# Editing an antibody Fv against a Streptomyces C.AhdI domain protein

Target, a C.AhdI domain protein from Streptomyces: MHVRRLREARGLTLEELASRSGMSFRGVVYIEHGRRNPSLTTLIKLARGLQTEPSTLLGVFDSHDWSGG

Starting heavy chain (HC) and light chain (LC), each numbered sequentially: VH: QVQLQESGPGLVKPSETLSLTCTVSGGSVSSDDYFWGWIRQPPGKGLEWIGSIYLAGGTEYNPSLKSRVTISVDTSKNQFSLKMNSMTAADTAVYYCARGDLTEDKERGGRVYWYFDYWGQGTLVTVSS VL: QSALTQPPSVSGAPGQRVAISCTGSSALMKNLYGVHWYQQLPRTAPKLLIYGNSKRPSGVPDRFSGSQSGTSASLVITGLQPEDEADYFCQSYDDSKNLFVFGTGTKVTVL

The two are predicted to dock like this:
């Protein structure tokens, strides 16, 4: 999960990301620290708040390097 | 006013499993606002964090205890619980349950204070044959 | 095993000022956010006294104050009272390890 790195790169506080995403402050904190798994809906909210794609948050769609190393 | 109360046996035999329960009143273990922890204190010694549980069942454990500790929540009884396997005399301590809270450092957005704002009265657990 | 070091004991006469240090290694302190303090009266549970370095919960007298600078945090008690005789623990959180770290504890004796 890349939420923390993307938030920090954008210079956002946790409260600012929560506000932009329509999420609680604690909800953002718990997800960033791996204490809560986000639903798909929550992922979409976070991606919108960060102005990025949900696939970028997960990193799983970047696995095309699988065969090349 | 949240209140926490530990319950469970005061005496455990070596190699057996400790089971403790914390009953929460004046608040909900299901709250998104808080997390729930277990801390112990050997007689005459300092405090040791055992572990914490978060909404949706996420847990974190002290690495020194992780192999033998399980924390769980029962939302229907508004309780959370500690199980610790393979008890030894070194595990004799007062066991506390506590509510965890967090706040953002307003001057350093992105930094979070993590602390325990309410504690149970504690229960002494003695490990003896 | 990370630890926050405190003096084992400090003492003062009623009305005096005492200070309790809470110190970690430079490596540990780089990963910590804020220091919190607990008062533990004899045979009682710890009670939150200071959080976020210097903030007092409702009901904590203003003669208790906290600060942090560099690798050290401090709890100061001014106007020392007999009821302040207790053990005091600092606590922080290592965000890089998701680990709660408690100090070694300090017994305050009122002479």
């Amino acid at each position: 999960m890349h939420v923390r790195r993307l938030r920090e790169a954008r210079g956002l506080t946790l409260e600012e990301l929560a506000s932009r995403s329509g999420m609680s402050f604690r909800g953002v904190v718990y997800i960033e620290h791996g204490r809560r798994n986000p639903s798909l809906t929550t992922l979409i909210k976070l991606a919108r708040g960060l102005q990025t794609e949900p696939s970028t948050l997960l990193g799983v769609f970047d696995s095309h390097d699988w065969s090349g190393g | 006013q949240v209140q926490l109360q530990e319950s469970g046996p005061g005496l455990v035999k070596p190699s057996e499993t400790l089971s403790l329960t914390c009953t929460v009143s004046g608040g909900s273990v299901s709250s998104d606002d808080y997390f729930w922890g277990w801390i112990r204190q050997p007689p005459g010694k300092g405090l040791e964090w055992i572990g914490s549980i978060y909404l949706a069942g996420g847990t974190e454990y002290n690495p020194s205890l992780k192999s033998r500790v399980t924390i769980s929540v029962d939302t229907s009884k508004n309780q959370f619980s500690l199980k610790m396997n393979s008890m030894t005399a070194a595990d004799t301590a007062v066991y506390y349950c506590a509510r965890g809270d967090l706040t953002e450092d307003k001057e350093r957005g992105g930094r979070v204070y993590w602390y325990f704002d309410y504690w149970g009265q504690g229960t002494l657990v003695t490990v003896s044959s | 095993q990370s630890a926050l070091t405190q003096p084992p004991s400090v003492s003062g006469a009623p009305g005096q000022r005492v200070a309790i240090s809470c110190t970690g290694s430079s490596a540990l302190m780089k990963n910590l956010y804020g220091v919190h303090w607990y008062q533990q009266l004899p045979r009682t549970a710890p009670k939150l006294l200071i959080y976020g370095n210097s903030k007092r919960p409702s009901g904590v007298p203003d003669r208790f104050s906290g600060s942090q600078s560099g690798t050290s945090a401090s709890l100061v008690i001014t106007g020392l009272q007999p009821e302040d005789e207790a053990d005091y623990f600092c606590q922080s959180y290592d965000d890089s390890k998701n680990l709660f770290v408690f100090g070694t504890g300090t017994k305050v004796t009122v002479l």

Every structure and effect described here comes from computation, and none has been measured.

## Trial 1

Q: What do HC Y34M and G58T do to the starting design?

A: They are predicted to be beneficial, and the variant becomes the parent sequence. In CDR-H1, HC M34 packs against target R26, which the tyrosine only grazes. In CDR-H2, HC T58 packs on target R35 and hydrogen-bonds to its backbone, where glycine makes little contact. Either gain may outweigh the loss of HC D33's backbone hydrogen bond to target R26.

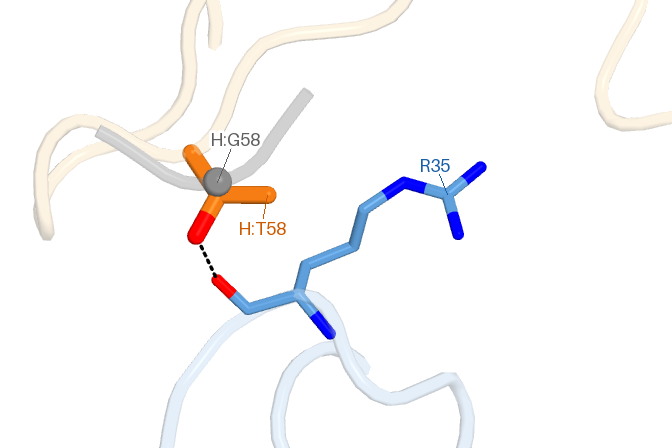
HC G58T beside target R35, with the old residue gray, the new one orange and the target blue. These views use one predicted model apiece and draw its polar contacts as dashes; some don't hold up in repeat predictions, and the text doesn't count them.

## Trial 2

Q: How do HC A56I and T103I fare?

A: The pair is predicted to be neutral, so the parent sequence stays. Both isoleucines remain peripheral, HC I56 brushing target R36 and HC I103 target F25. Elsewhere, HC K106 gains packing on target T13, while LC D95 loses its hydrogen bond to target H33 and LC N98 its packing on target R35.

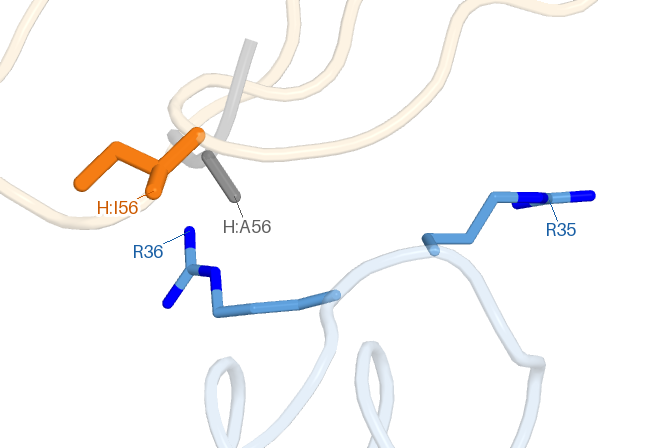
HC A56I near target R35 and R36.

## Trial 3

Q: What happens when HC D33E and E104D lengthen one acid and shorten another?

A: Predicted affinity is lower, with no reliable pose, and both edits are dropped. In the parent sequence, HC D33 hydrogen-bonds to target S24 and Y30 and forms a salt bridge with R36. HC E104, in CDR-H3, hydrogen-bonds to the backbone of target L14 and E15. Charge is conserved, so reach probably matters at one or both positions.

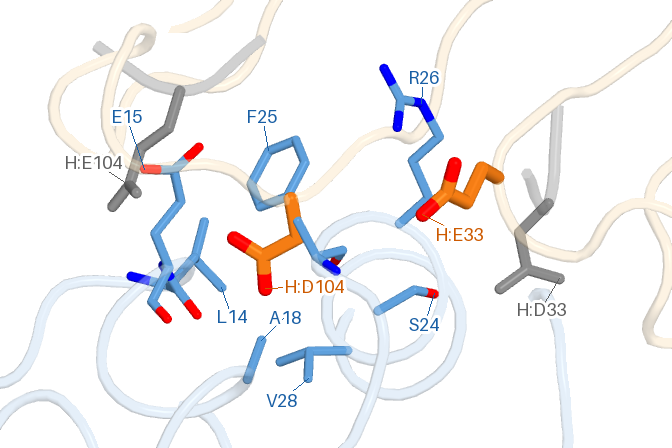
HC E104D and D33E laid onto the earlier pose, near target L14, E15, S24, F25 and R26.

## Trial 4

Q: What follows from HC Y54I and A56I with LC Y33D?

A: The variant scores far below the parent sequence and is discarded. HC Y54 packs on target Y30 and R35 and hydrogen-bonds to R35, a bond that isoleucine's side chain cannot make. The other two positions have little or no contact. Without a dependable pose, the cause remains open.

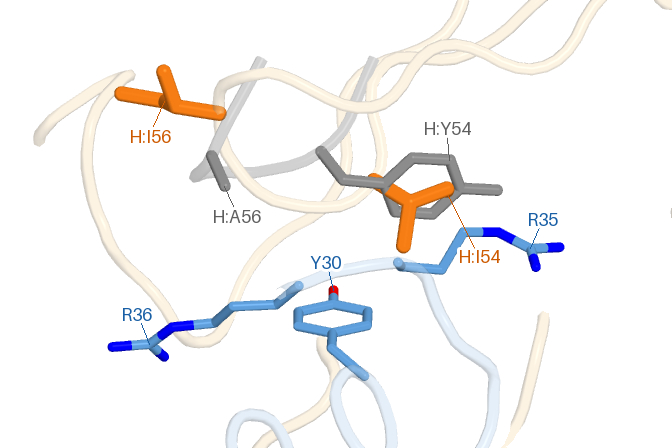
HC Y54I and A56I laid onto the earlier pose, near target Y30, R35 and R36.

## Trial 5

Q: How does HC A56I do alongside HC L102I?

A: This variant is predicted to bind better and becomes the parent sequence. HC L102 packs on target R26, V29 and Y30, while I102 trades Y30 for F25. Branching nearer the backbone may suit this largely nonpolar helix face. HC I56 makes no lasting contact, though an indirect contribution is possible.

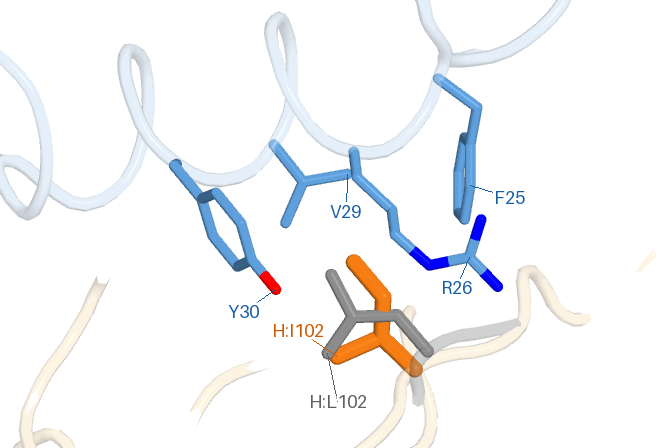
HC L102I against target F25, R26, V29 and Y30.

## Trial 6

Q: What is the effect of HC Y54I with T103I?

A: It is predicted to be deleterious, and neither edit is kept. HC I54 stays against target Y30 but gives up the tyrosine's packing and hydrogen bond with R35, while HC I103 still only skims target F25. Also lost are HC T58's hydrogen bond to the target R35 backbone, HC W114's packing on target H33 and LC D95's salt bridge with target R4.

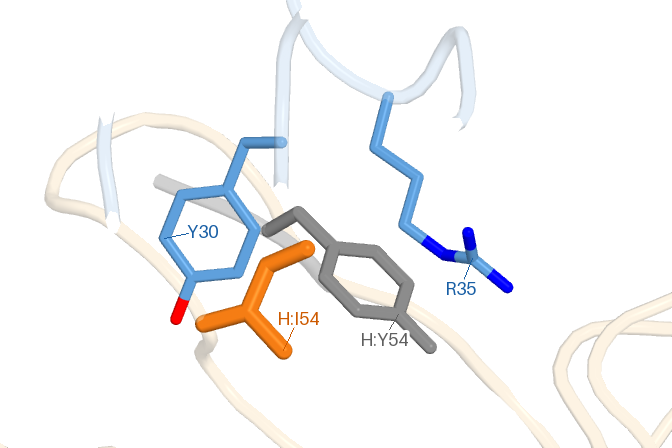
HC Y54I beside target Y30 and R35.

## Trial 7

Q: What comes of HC D101N and G110K with LC N98K?

A: Predicted affinity is much lower and no credible pose emerges, so the parent sequence stands. Neutralizing HC D101 removes the charge that pairs with target R26. The lysines replace HC G110, near target R7, and LC N98, which lies against target R35. Repulsion from these arginines is a plausible cause.

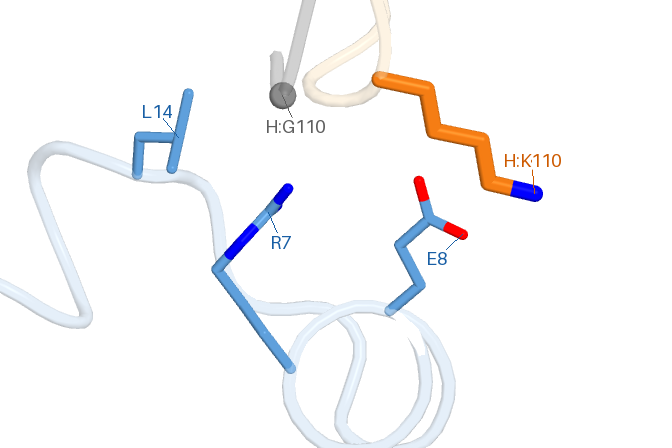
HC G110K near target R7, E8 and L14.

## Trial 8

Q: How do HC Y54D and D101L with LC D95Q compare?

A: They are predicted to be very harmful and are set aside. The pose shifts, and HC D54 pairs with target R26 in place of HC D101, abandoning target Y30 and R35. LC Q95 hydrogen-bonds to the target H33 backbone but lacks the salt bridge with R4. HC I102 and W114 leave target V29, and new contacts around H33 apparently do not compensate.

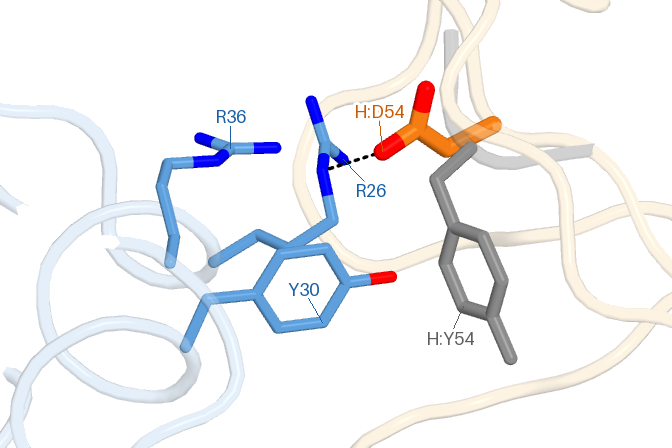
HC Y54D near target R26, Y30 and R36, with the old binder laid onto the new pose.

## Trial 9

Q: What if HC Y54I and T103I are joined by HC E60D?

A: The trio scores above the parent sequence and replaces it. Only HC E60D separates this variant from trial 6, so it makes the difference in this background, even though the shorter acid gives up a salt bridge with target R35. It may leave room for HC I54, which now packs on both target Y30 and R35. The backbones of HC D32 and I56 gain hydrogen bonds to target R26 and R36, respectively, although trial 6's losses at HC T58, HC W114 and LC D95 recur.

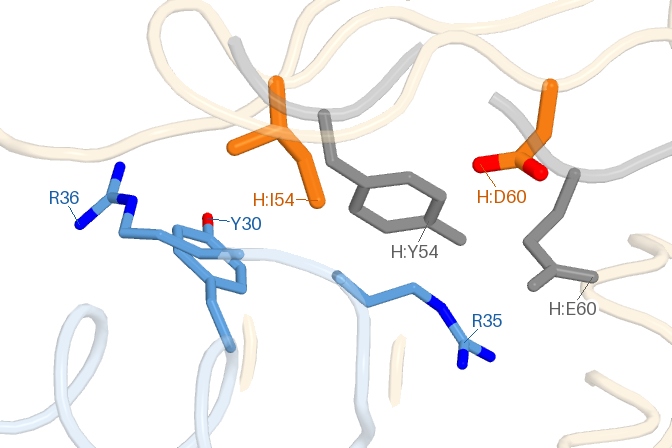
HC Y54I and E60D near target Y30, R35 and R36.

## Trial 10

Q: Where do HC T58D, D60Q and E104K lead?

A: The variant is predicted to bind far worse, has no trustworthy pose and is dropped. HC T58 normally packs on target R35, while HC D60 hardly contacts it. Lysine at HC 104 might seem to suit nearby target E15, but it cannot accept backbone hydrogen bonds from target L14 and E15 as glutamate does. That may contribute to the decline.

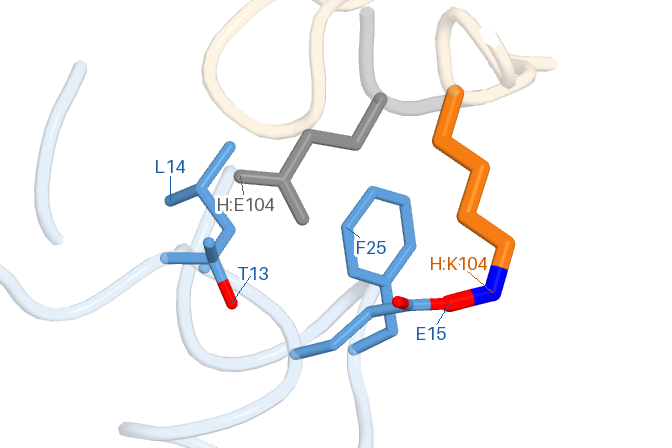
HC E104K near target T13, L14, E15 and F25.

## Trial 11

Q: What do HC F35I, G57L and D101G bring?

A: Predicted affinity falls sharply, leaving the parent sequence in place. HC G101 cannot form the salt bridge with target R26. HC F35 and G57 have only marginal contacts, but may support the shapes of their loops. With no reliable pose, these explanations cannot be separated.

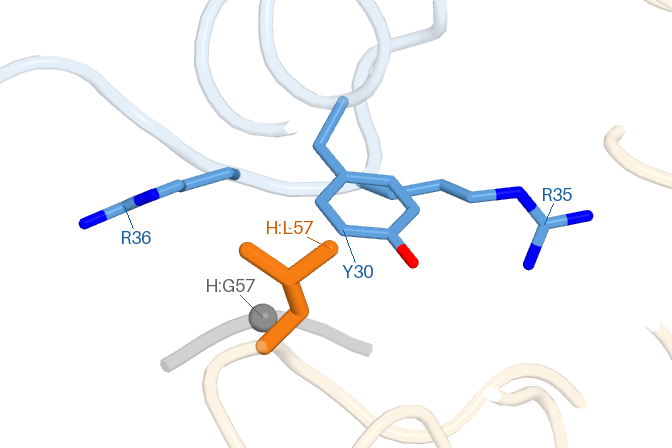
HC G57L near target Y30, R35 and R36.

## Trial 12

Q: How does the design respond to HC Y115F with LC Y33D and D94L?

A: The edits are predicted to be helpful and enter the parent sequence. None of these positions contacts the target consistently, before or after. However, HC I102 gains packing on target Y30, and HC W114 and LC D95 on target H33. The benefit seems indirect, perhaps through repositioning of CDR-H3 and CDR-L3.

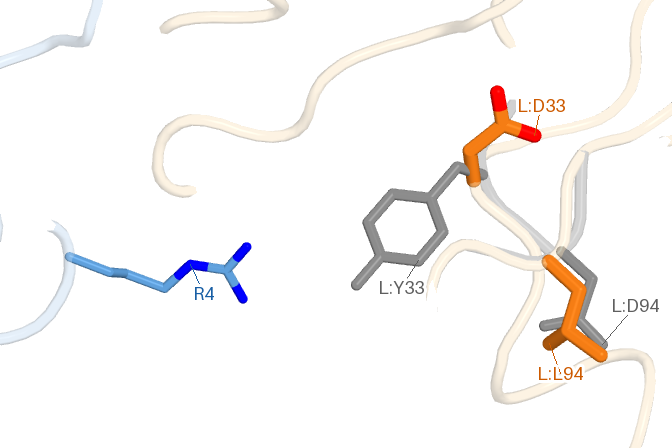
LC Y33D and D94L, shown with target R4.

## Trial 13

Q: What is the result of HC I54K and G57R?

A: They score far below the parent sequence, yield no convincing pose and are not kept. Lysine replaces the isoleucine packed on target Y30 and R35, and arginine adds bulk near target R35 and R36. Positive charges probably fit poorly beside this already basic loop.

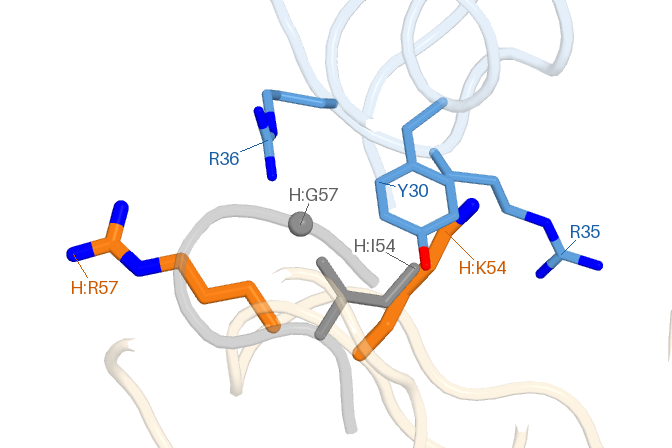
HC I54K and G57R near target Y30, R35 and R36.

## Trial 14

Q: How do HC I56L and W114L with LC Y93F turn out?

A: They are predicted to be strongly deleterious and are discarded. HC L56 keeps the backbone hydrogen bond to target R36, so the other edits are likelier causes. HC L114 loses tryptophan's packing on target Y30 and H33. LC F93 packs on target R35 but has no hydroxyl to hydrogen-bond with it.

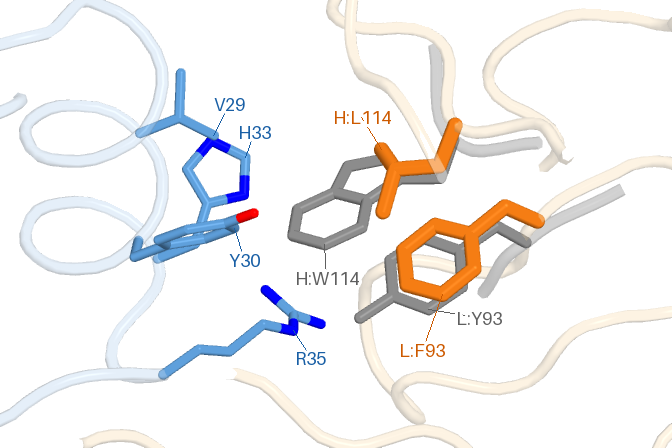
HC W114L and LC Y93F near target V29, Y30, H33 and R35.

## Trial 15

Q: What about HC D32V and E104R with LC Y93W?

A: Predicted binding is much worse, with no dependable pose, so the parent sequence remains. HC D32 only grazes target R26. HC R104 is ill suited to accept glutamate's hydrogen bonds from the target L14 and E15 backbone, and LC W93 lacks the hydroxyl that tyrosine offers target R35. Either loss could matter.

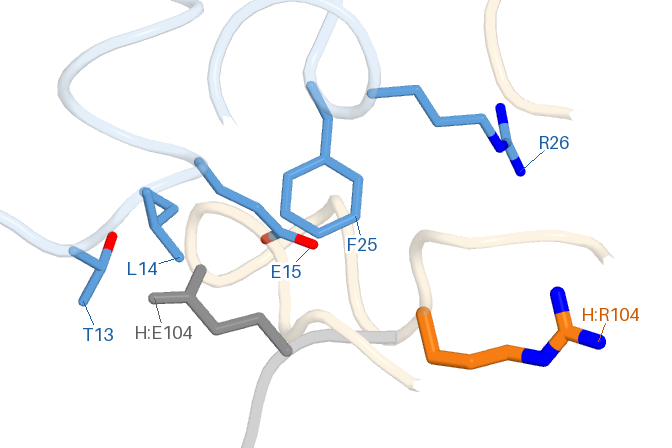
HC E104R laid onto the earlier pose, near target T13, L14, E15, F25 and R26.

## Trial 16

Q: What changes with HC T58F and LC D95G?

A: Predicted affinity is far lower, and the pair is dropped. HC F58 keeps the backbone hydrogen bond with target R35 and adds packing on G34. LC G95, however, loses the aspartate's salt bridges with target R4 and R35 and its contacts with H33, making it the likelier cause. LC Y93 and N98 also lose their hydrogen bonds to target R35, though HC D60 gains a salt bridge there.

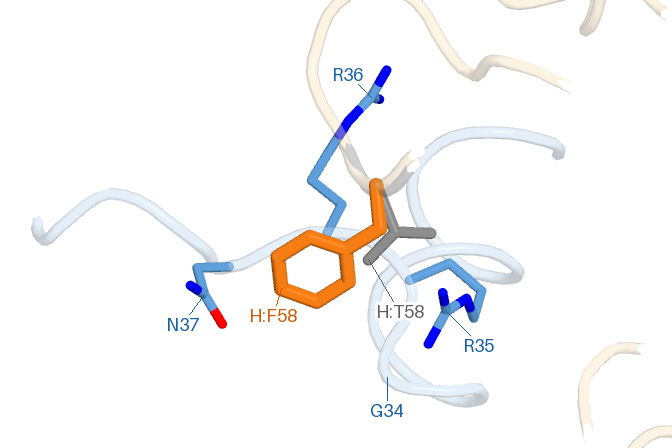
HC T58F beside target G34, R35, R36 and N37.

## Trial 17

Q: What do HC F35G and G57E do?

A: The variant scores far below the parent sequence and is not adopted. Neither new residue holds a target contact. HC I56 and T58 lose their backbone hydrogen bonds to target R36 and R35, respectively, and HC W114 leaves target H33. Removing a supporting ring or a flexible glycine may distort the loops.

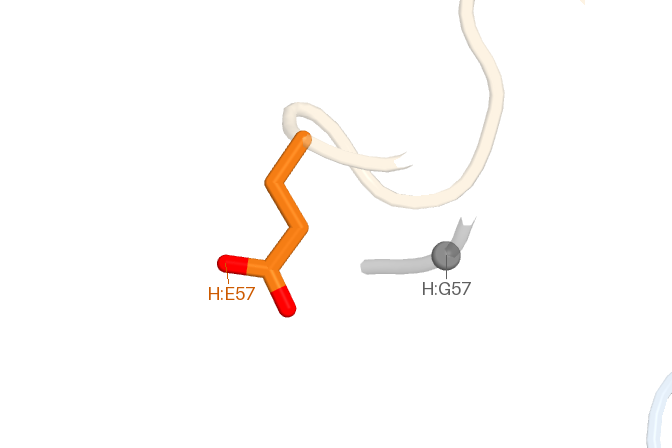
HC G57E, with the old binder laid onto the new pose and no target residue close enough to draw.

## The resulting design

The overall best comes from trial 12 and is predicted to bind far better than the start, with a confidently modelled interface. It carries HC Y34M, Y54I, A56I, G58T, E60D, L102I, T103I and Y115F, plus LC Y33D and D94L.

Its sequence: VH: QVQLQESGPGLVKPSETLSLTCTVSGGSVSSDDMFWGWIRQPPGKGLEWIGSIILIGTTDYNPSLKSRVTISVDTSKNQFSLKMNSMTAADTAVYYCARGDIIEDKERGGRVYWFFDYWGQGTLVTVSS VL: QSALTQPPSVSGAPGQRVAISCTGSSALMKNLDGVHWYQQLPRTAPKLLIYGNSKRPSGVPDRFSGSQSGTSASLVITGLQPEDEADYFCQSYLDSKNLFVFGTGTKVTVL

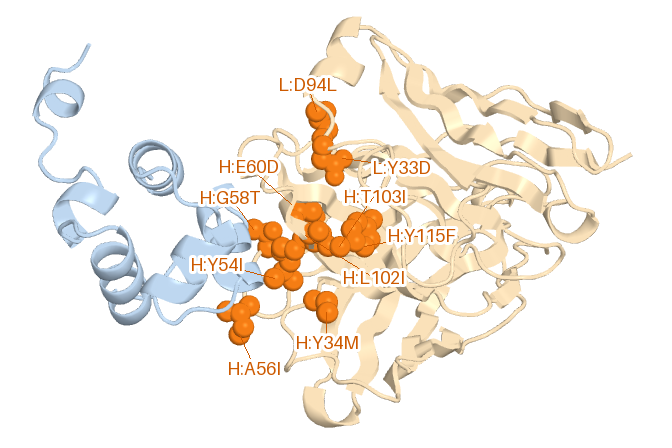
The final complex, with the target pale blue, the binder pale orange and the changed side chains as orange spheres.

## What this target wants

The predictions favor acids facing the target's arginines: HC D101 at R26, HC D33 at R36, and LC D95 at R4 and R35. They also favor glutamate at HC 104 for the backbone of target L14 and E15, despite the like charge nearby.

The target helix bearing F25, R26, V29, Y30 and H33 suits nonpolar packing from HC M34, I102, V112 and W114. The target loop at R35 and R36 takes backbone hydrogen bonds from HC I56 and T58, while R35 also bonds with LC Y93 and N98. HC I54 packs on target Y30 and R35, but is favored only in designs that also carry HC D60.

Because edits come in groups, individual roles remain inferences. Still, the predictions argue against adding positive charge near the target's arginines, removing or resizing the anchoring acids, shrinking HC W114, losing the LC Y93 hydroxyl, or replacing HC F35 and G57.